# Mutating a nanobody against a Dyadobacter DUF2158 protein

The site on this DUF2158 domain-containing protein from Dyadobacter sp. CECT 9275 posed a mixed chemical problem. Its strands and loops placed hydrophobic side chains among histidines, basic residues and exposed backbone, so a binder had to cover greasy surface while satisfying polar groups.

Target: MKVPNTFPRNYSNPEWCPIQIYRKGDTIVLKLNKYHVPLSPGAGNAMESEDHPILGKVILHFHPIANVVFVSLFGEVIRFNEDTCLN

Starting nanobody: QVQLQESGGGLEQPGGSLRLSCATSGVLKNVLEEGWYRQAPGKQRELVATFLLGGDIAYADFVEGRFTISRDNAKNTVYLQMNGLRPEDTAVYYCHALEFDSRGNRLVHYWGQGTQVTVSS

Structure prediction before any mutation:
Amino acid sequence: MKVPNTFPRNYSNPEWCPIQIYRKGDTIVLKLNKYHVPLSPGAGNAMESEDHPILGKVILHFHPIANVVFVSLFGEVIRFNEDTCLN
Amino acid sequence: QVQLQESGGGLEQPGGSLRLSCATSGVLKNVLEEGWYRQAPGKQRELVATFLLGGDIAYADFVEGRFTISRDNAKNTVYLQMNGLRPEDTAVYYCHALEFDSRGNRLVHYWGQGTQVTVSS
């Protein structure tokens, strides 16, 4: 129960392109730049992708109470903060 | 092998205080979260307070300023100072760390054994 109920949600990090997390039917999708990466539940309550030809396997973890998401890319983990100009 | 060991739980009166400690043995890399969860009987385990990657702290709303998380890096120990205790704070408190294992490309959760906090009238 760590996936948000409302979508889309936008997140940023000053050193990376911003990301959007959105729902397409029952599937959660990560948008990074022009890439759209479907995610499914994985180990450790993370969301995981199949191997993407450019991005590789993506791991995504929504924080339970902070407005952040942790995303693995290229063997590193990046913190993205939710864009919350009103909240 | 990374292991977390809690201590400092006990019985307190409402309005009282306790300080929980969590000693970490081993080395954590790529730490995303390090802090405290709790689980009351019949309830799901819930986040209380955590340090986040980036250095900031997140507290659950129910903390309402009563608890403070802190860290002693020389002792590899994380603390939870619990003030203004209420009966609804009665739970087992677990130390927690979340690590990204880059070799295995996965998130790994570490949990301590838990320490009981009981607040009675």

All structures and binding outcomes here were computed, and none was measured. Numbering runs sequentially along each chain, not by an antibody scheme. Mutated residues belong to the nanobody and their contact partners to the target. Each variant was built on and compared with the baseline, the best design up to that point.

## L32F, L53I, G54V and F100Y

Leu32 packed on target Phe70 and Val77, Leu53 on Phe70, and Phe100 on Ser72 and Gly75 through Val77; Gly54 grazed Arg79. The variant was predicted to bind far worse. It had no reliable pose, and no single mutation could be blamed.

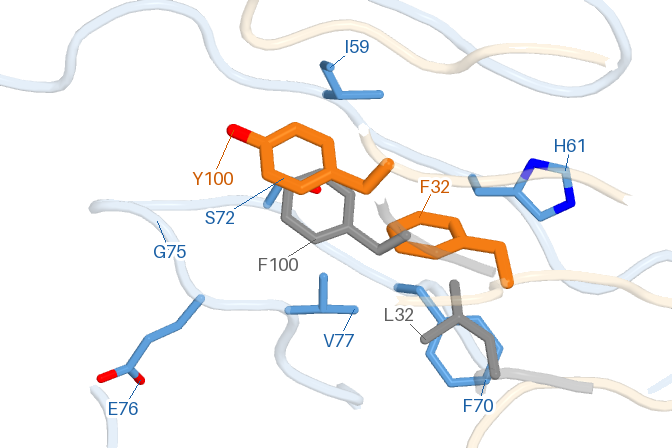
F100Y and L32F near target Phe70, Ser72 and Val77, with old side chains gray, new ones orange and target residues blue. The close-ups each come from a single predicted structure, whose polar contacts are dashed; the text goes by what most predictions agree on, which may be fewer bonds.

## L32Y and L52W

Leu32 rested on target Phe70 and Val77, and Leu52 on His63. Replacing both with aromatics was predicted to be severely damaging. No convincing complex emerged, perhaps because one or both rings were too large.

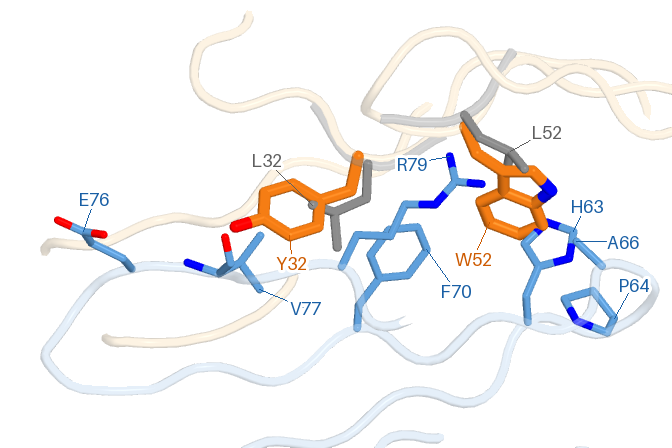
L52W and L32Y, laid onto the earlier pose, near target His63, Phe70 and Val77.

## H109N

His109 in CDR3 packed on target Gly44 and hydrogen-bonded to its backbone. The modelled interaction got weaker. Asn109, probably too short, held no steady contact, and nanobody Leu107 lost target Ala46.

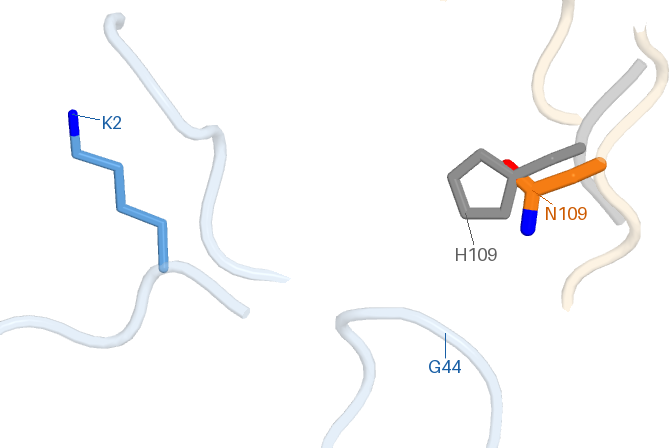
H109N with target Lys2 and Gly44.

## T50A, Y59R, L98F and N105T

Leu98 packed on target His61. Thr50 only brushed His63, Tyr59 Ile65, and Asn105 Lys57, Ile59 and Ser72. This variant underperformed badly in silico. With no dependable pose, the cause remained unclear.

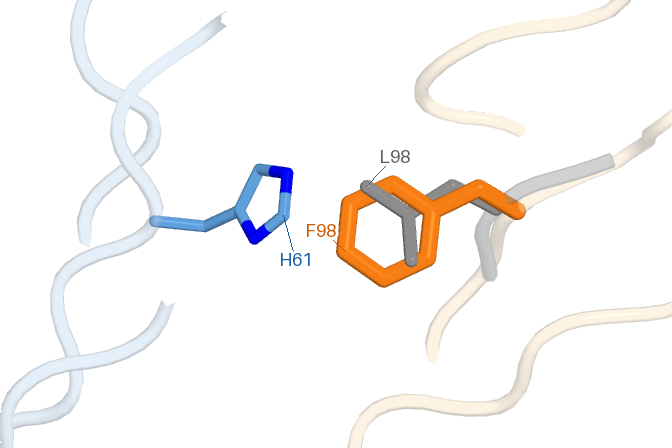
L98F with target His61.

## L53F

Leu53 in CDR2 lay on target Phe70, its backbone hydrogen-bonded to Arg79. Predicted binding was worse. Phe53 kept both contacts and added packing on Arg79, but nanobody Leu107 lost target Ala46. The rigid ring may have shifted the binder.

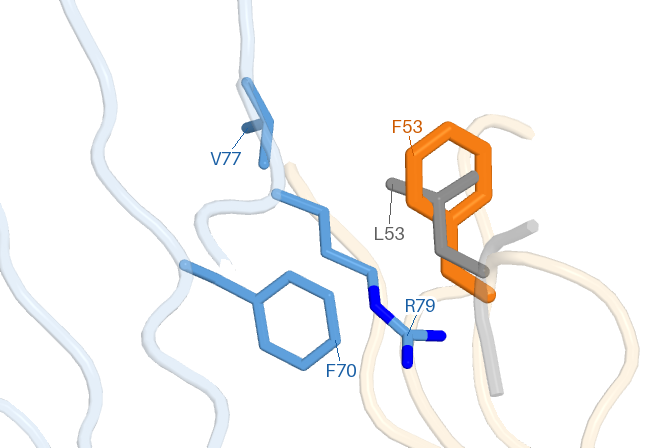
L53F with target Phe70, Val77 and Arg79.

## H109T

His109, the partner of target Gly44, became threonine. The variant underperformed in silico. As with asparagine, the Gly44 contacts and the packing of nanobody Leu107 on target Ala46 disappeared, suggesting that histidine's reach helped seat CDR3.

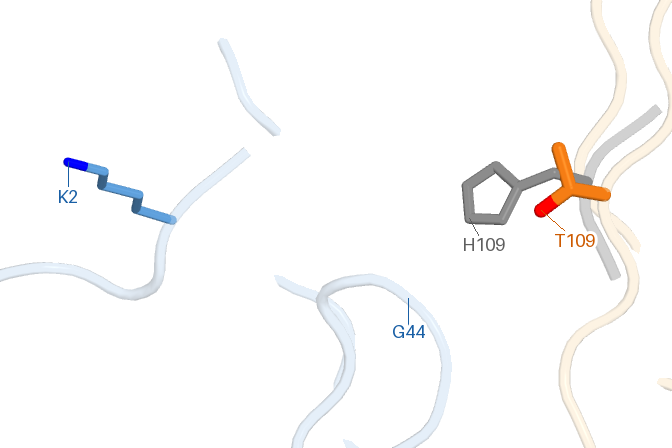
H109T with target Lys2 and Gly44.

## L52D

Leu52 in CDR2 packed on target His63. Aspartate was predicted to be highly damaging. No reliable pose remained, plausibly because a carboxylate is costly to bury where a hydrocarbon had been.

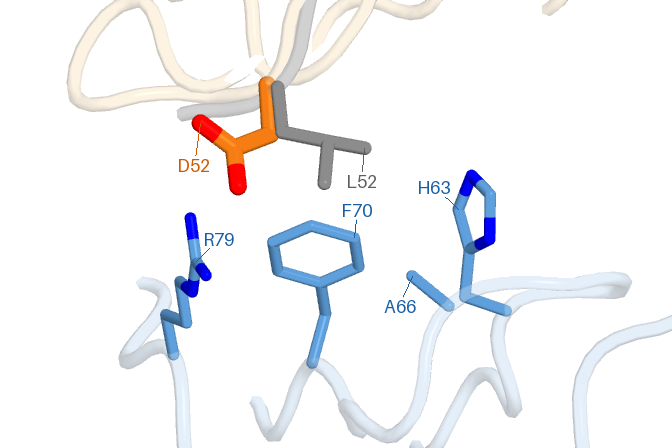
L52D, laid onto the earlier pose, near target His63 and Phe70.

## L52I and L53R

Leu52 contacted target His63, and Leu53 contacted Phe70 and Arg79. The pair was predicted to bind better and became the baseline. Ile52 reached both His63 and Phe70, while Arg53 kept the old contacts and hydrogen-bonded to the Val77 backbone. Nanobody Thr50 gained packing on target His63, although Phe100 lost Glu76. Better filling between His63 and Phe70 may have helped, as may arginine's flexible stem and polar tip.

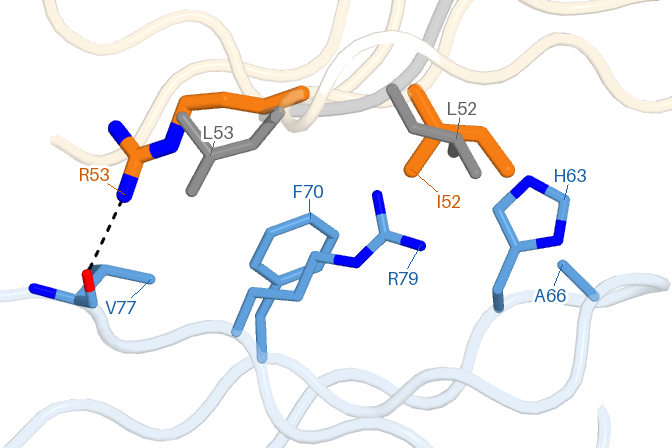
L53R and L52I with target His63, Phe70, Val77 and Arg79.

## A58I

Ala58 in CDR2 sat against target Ile65. The modelled interaction became much weaker. Ile58 touched His63, Ile65 and Ala66, yet nanobody Thr50 lost target His63 and His109 lost Gly44. The added bulk probably levered the binder away from those partners.

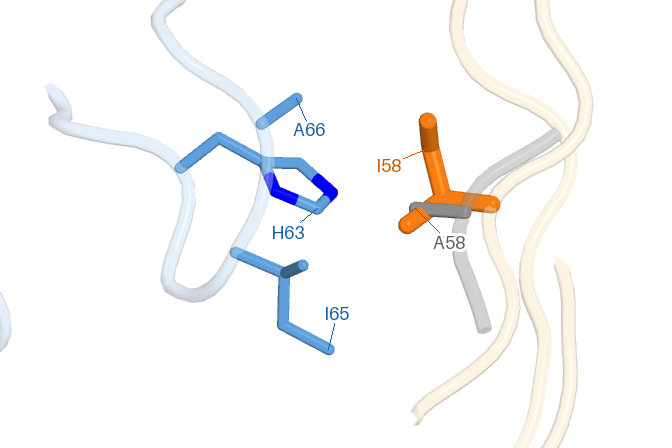
A58I with target His63, Ile65 and Ala66.

## E34L and I52L

Glu34 had no steady target contact, while Ile52 bridged His63 and Phe70. The variant was predicted to bind far worse. Leu34 found no partner, and the restored Leu52 kept only His63. Losing Phe70 may have contributed, but an indirect effect of Leu34 was also possible.

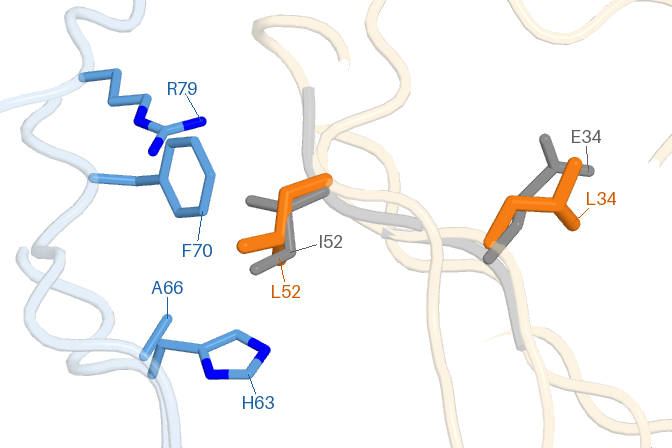
I52L and E34L, with target His63 and Phe70.

## F100Y

In this baseline, Phe100 in CDR3 packed on target Ser72 and Val77. Tyrosine alone was predicted to be advantageous and was carried forward. Tyr100 also covered Gly75 and Glu76, and nanobody Asn105 gained a hydrogen bond to target Ser72. A hydroxyl-bearing ring apparently suited this partly polar patch, so the first variant's loss likely arose from its other mutations.

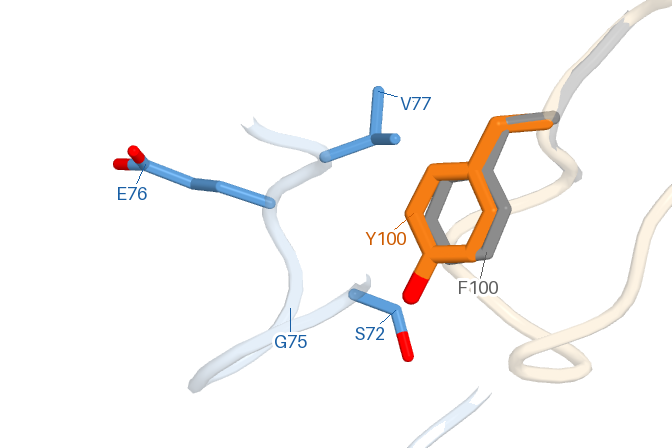
F100Y with target Ser72, Gly75, Glu76 and Val77.

## N30I, D101L, N105V and L107I

Asn30 and Asp101 lacked steady contacts. Asn105 hydrogen-bonded to target Ser72 and the Lys57 backbone, and Leu107 packed on Ala46, Ile59 and His61. The variant outperformed the baseline in silico and replaced it.

Ile30 grazed target Val77, and Leu101 stayed unengaged. Val105 gave up Ser72 but packed on Lys57 and bonded to it through its own backbone. Ile107 traded Ile59 for Gly44. Nanobody Tyr100 picked up target Ile59 and a hydrogen bond to the Gly75 backbone, while Arg53 lost its bond to Val77. CDR3 repacking plausibly explained the gain, though no mutation was isolated.

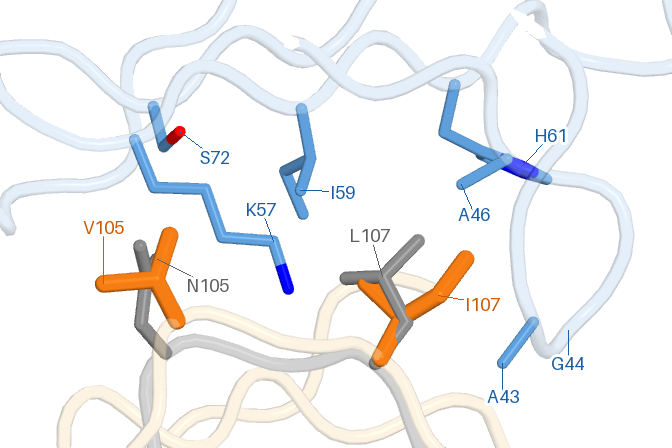
L107I and N105V with target Gly44, Ala46, Lys57, Ile59 and His61.

## E34Q

Glu34 in CDR1 made no steady target contact. Glutamine was predicted to be tolerated, with about the same outcome, and was not adopted. Gln34 also had no partner, suggesting that the charge mattered little.

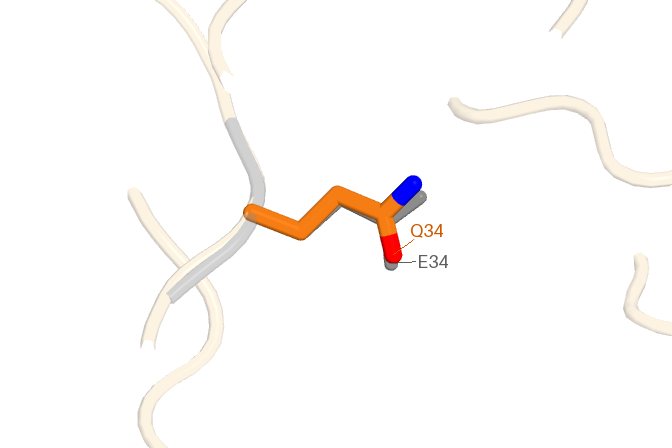
E34Q, with no target residue close enough to be drawn.

## E33L, Y59D, R106L and H109T

Glu33 hydrogen-bonded to target His61 and packed on His63, and His109 held Gly44. Tyr59 skimmed Ile65, and Arg106 Ile59. Predicted binding was far worse, and no credible pose survived. H109T had been unfavorable alone, and leucine could not supply Glu33's hydrogen bond, so both were suspects.

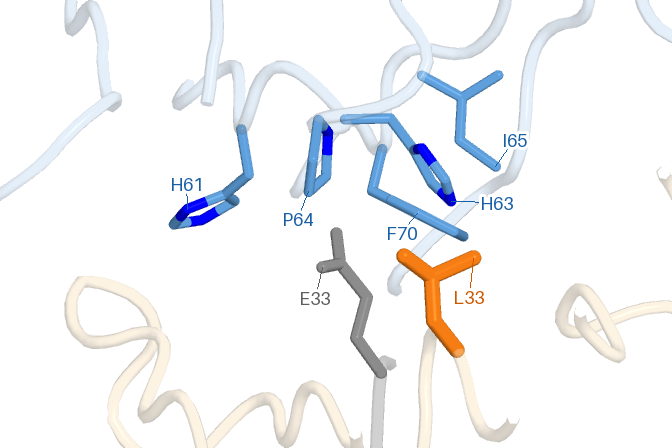
E33L with target His61 and His63.

## L32F, Y59N, Y100R and I107P

Leu32 packed on target Phe70 and Val77, and Tyr59 brushed Ile65. Tyr100 spanned Ile59, Ser72 and Gly75 through Val77, and Ile107 covered Gly44, Ala46 and His61. The set was predicted to be very damaging. It gave no reliable pose, perhaps because several packing residues changed together.

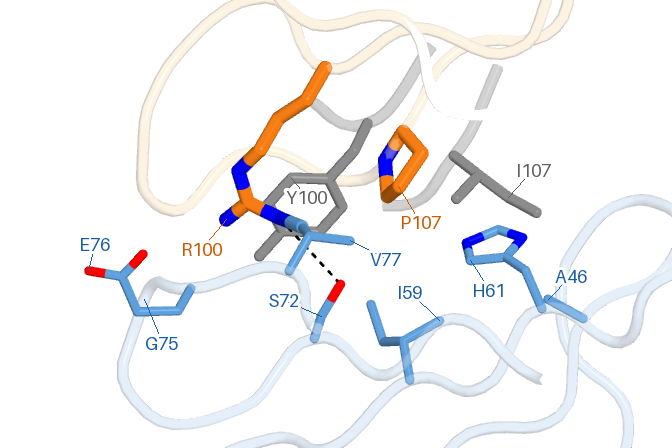
Y100R and I107P with target Ala46, Ile59, His61, Ser72 and Val77.

## T50Y, G54Y, G104Y and I107L

Thr50 packed on target His63, and Ile107 on Gly44, Ala46 and His61. Gly54 grazed Arg79, and Gly104 Lys57. The modelled interaction weakened sharply. Tyr54 packed on Arg79, but Tyr50 hardly met His63, Tyr104 had no steady partner, and Leu107 swapped Gly44 for Ile59. Nanobody Tyr100 lost target Glu76, and Val105 its backbone bond to Lys57. The new rings may have distorted the loops.

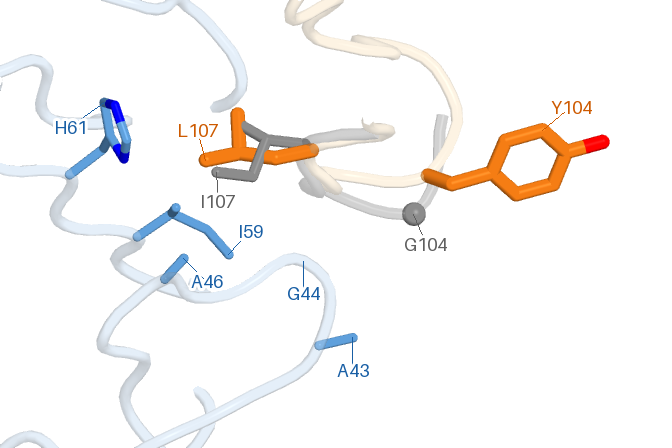
I107L and G104Y, with target Gly44, Ala46, Ile59 and His61.

## T50I and Y100R

Thr50 lay against target His63, and Tyr100 covered the patch around Ser72 and Val77. The pair underperformed severely in silico, with no dependable pose. Losing the aromatic ring was a plausible cause, but Y100R was never tested alone.

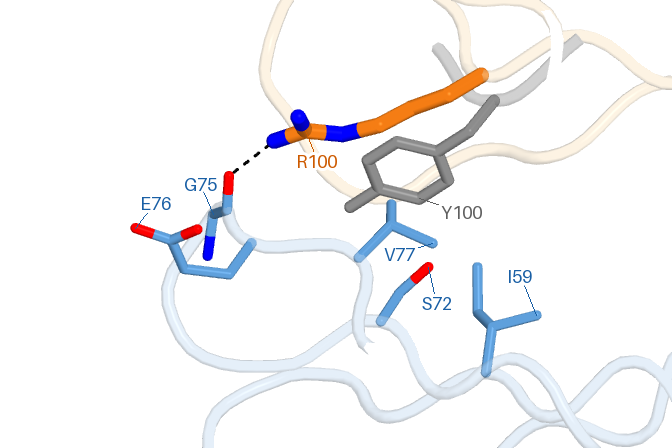
Y100R with target Ile59, Ser72, Gly75, Glu76 and Val77.

## The final design

The best design carried N30I, L52I, L53R, F100Y, D101L, N105V and L107I. It was predicted to bind far better than the starting nanobody, with a confidently modelled interface.

Final nanobody: QVQLQESGGGLEQPGGSLRLSCATSGVLKIVLEEGWYRQAPGKQRELVATFIRGGDIAYADFVEGRFTISRDNAKNTVYLQMNGLRPEDTAVYYCHALEYLSRGVRIVHYWGQGTQVTVSS

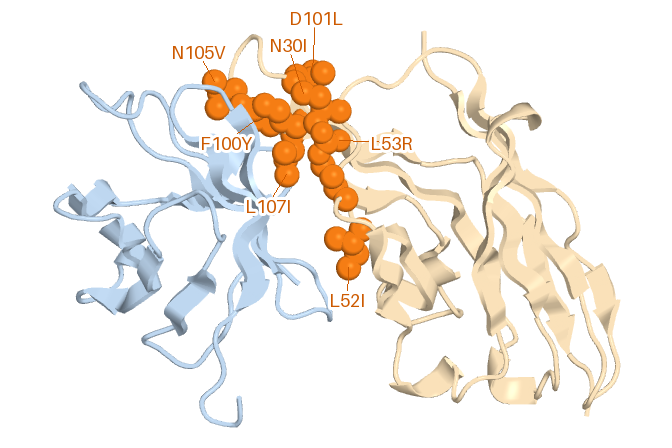
The final complex, with the target pale blue, the binder pale orange and side chains that differ from the start as orange spheres.

## What this target wants from a binder

The predictions favored aliphatic packing around target His61, His63 and Phe70, supplied by nanobody Leu32, Ile52, Leu98 and Ile107 and supported by Thr50 and the stem of Arg53. Nanobody Leu47 covered target Pro64 and Ile65, and Val105 met Lys57. Single mutations supported tyrosine at nanobody position 100, beside target Ser72 and Gly75, and histidine at 109, against Gly44. The retained polar links included nanobody Glu33 to target His61 and a salt bridge from Asp56, never varied, to target Arg79.

In the nanobody, the predictions disfavored aspartate at 52, phenylalanine at 53, isoleucine's bulk at 58 and shorter polar residues at 109. Aromatics at 32 and arginine at 100 also fared poorly, though only in combinations. Extra local contacts were not favored when contacts elsewhere were lost along with the overall fit.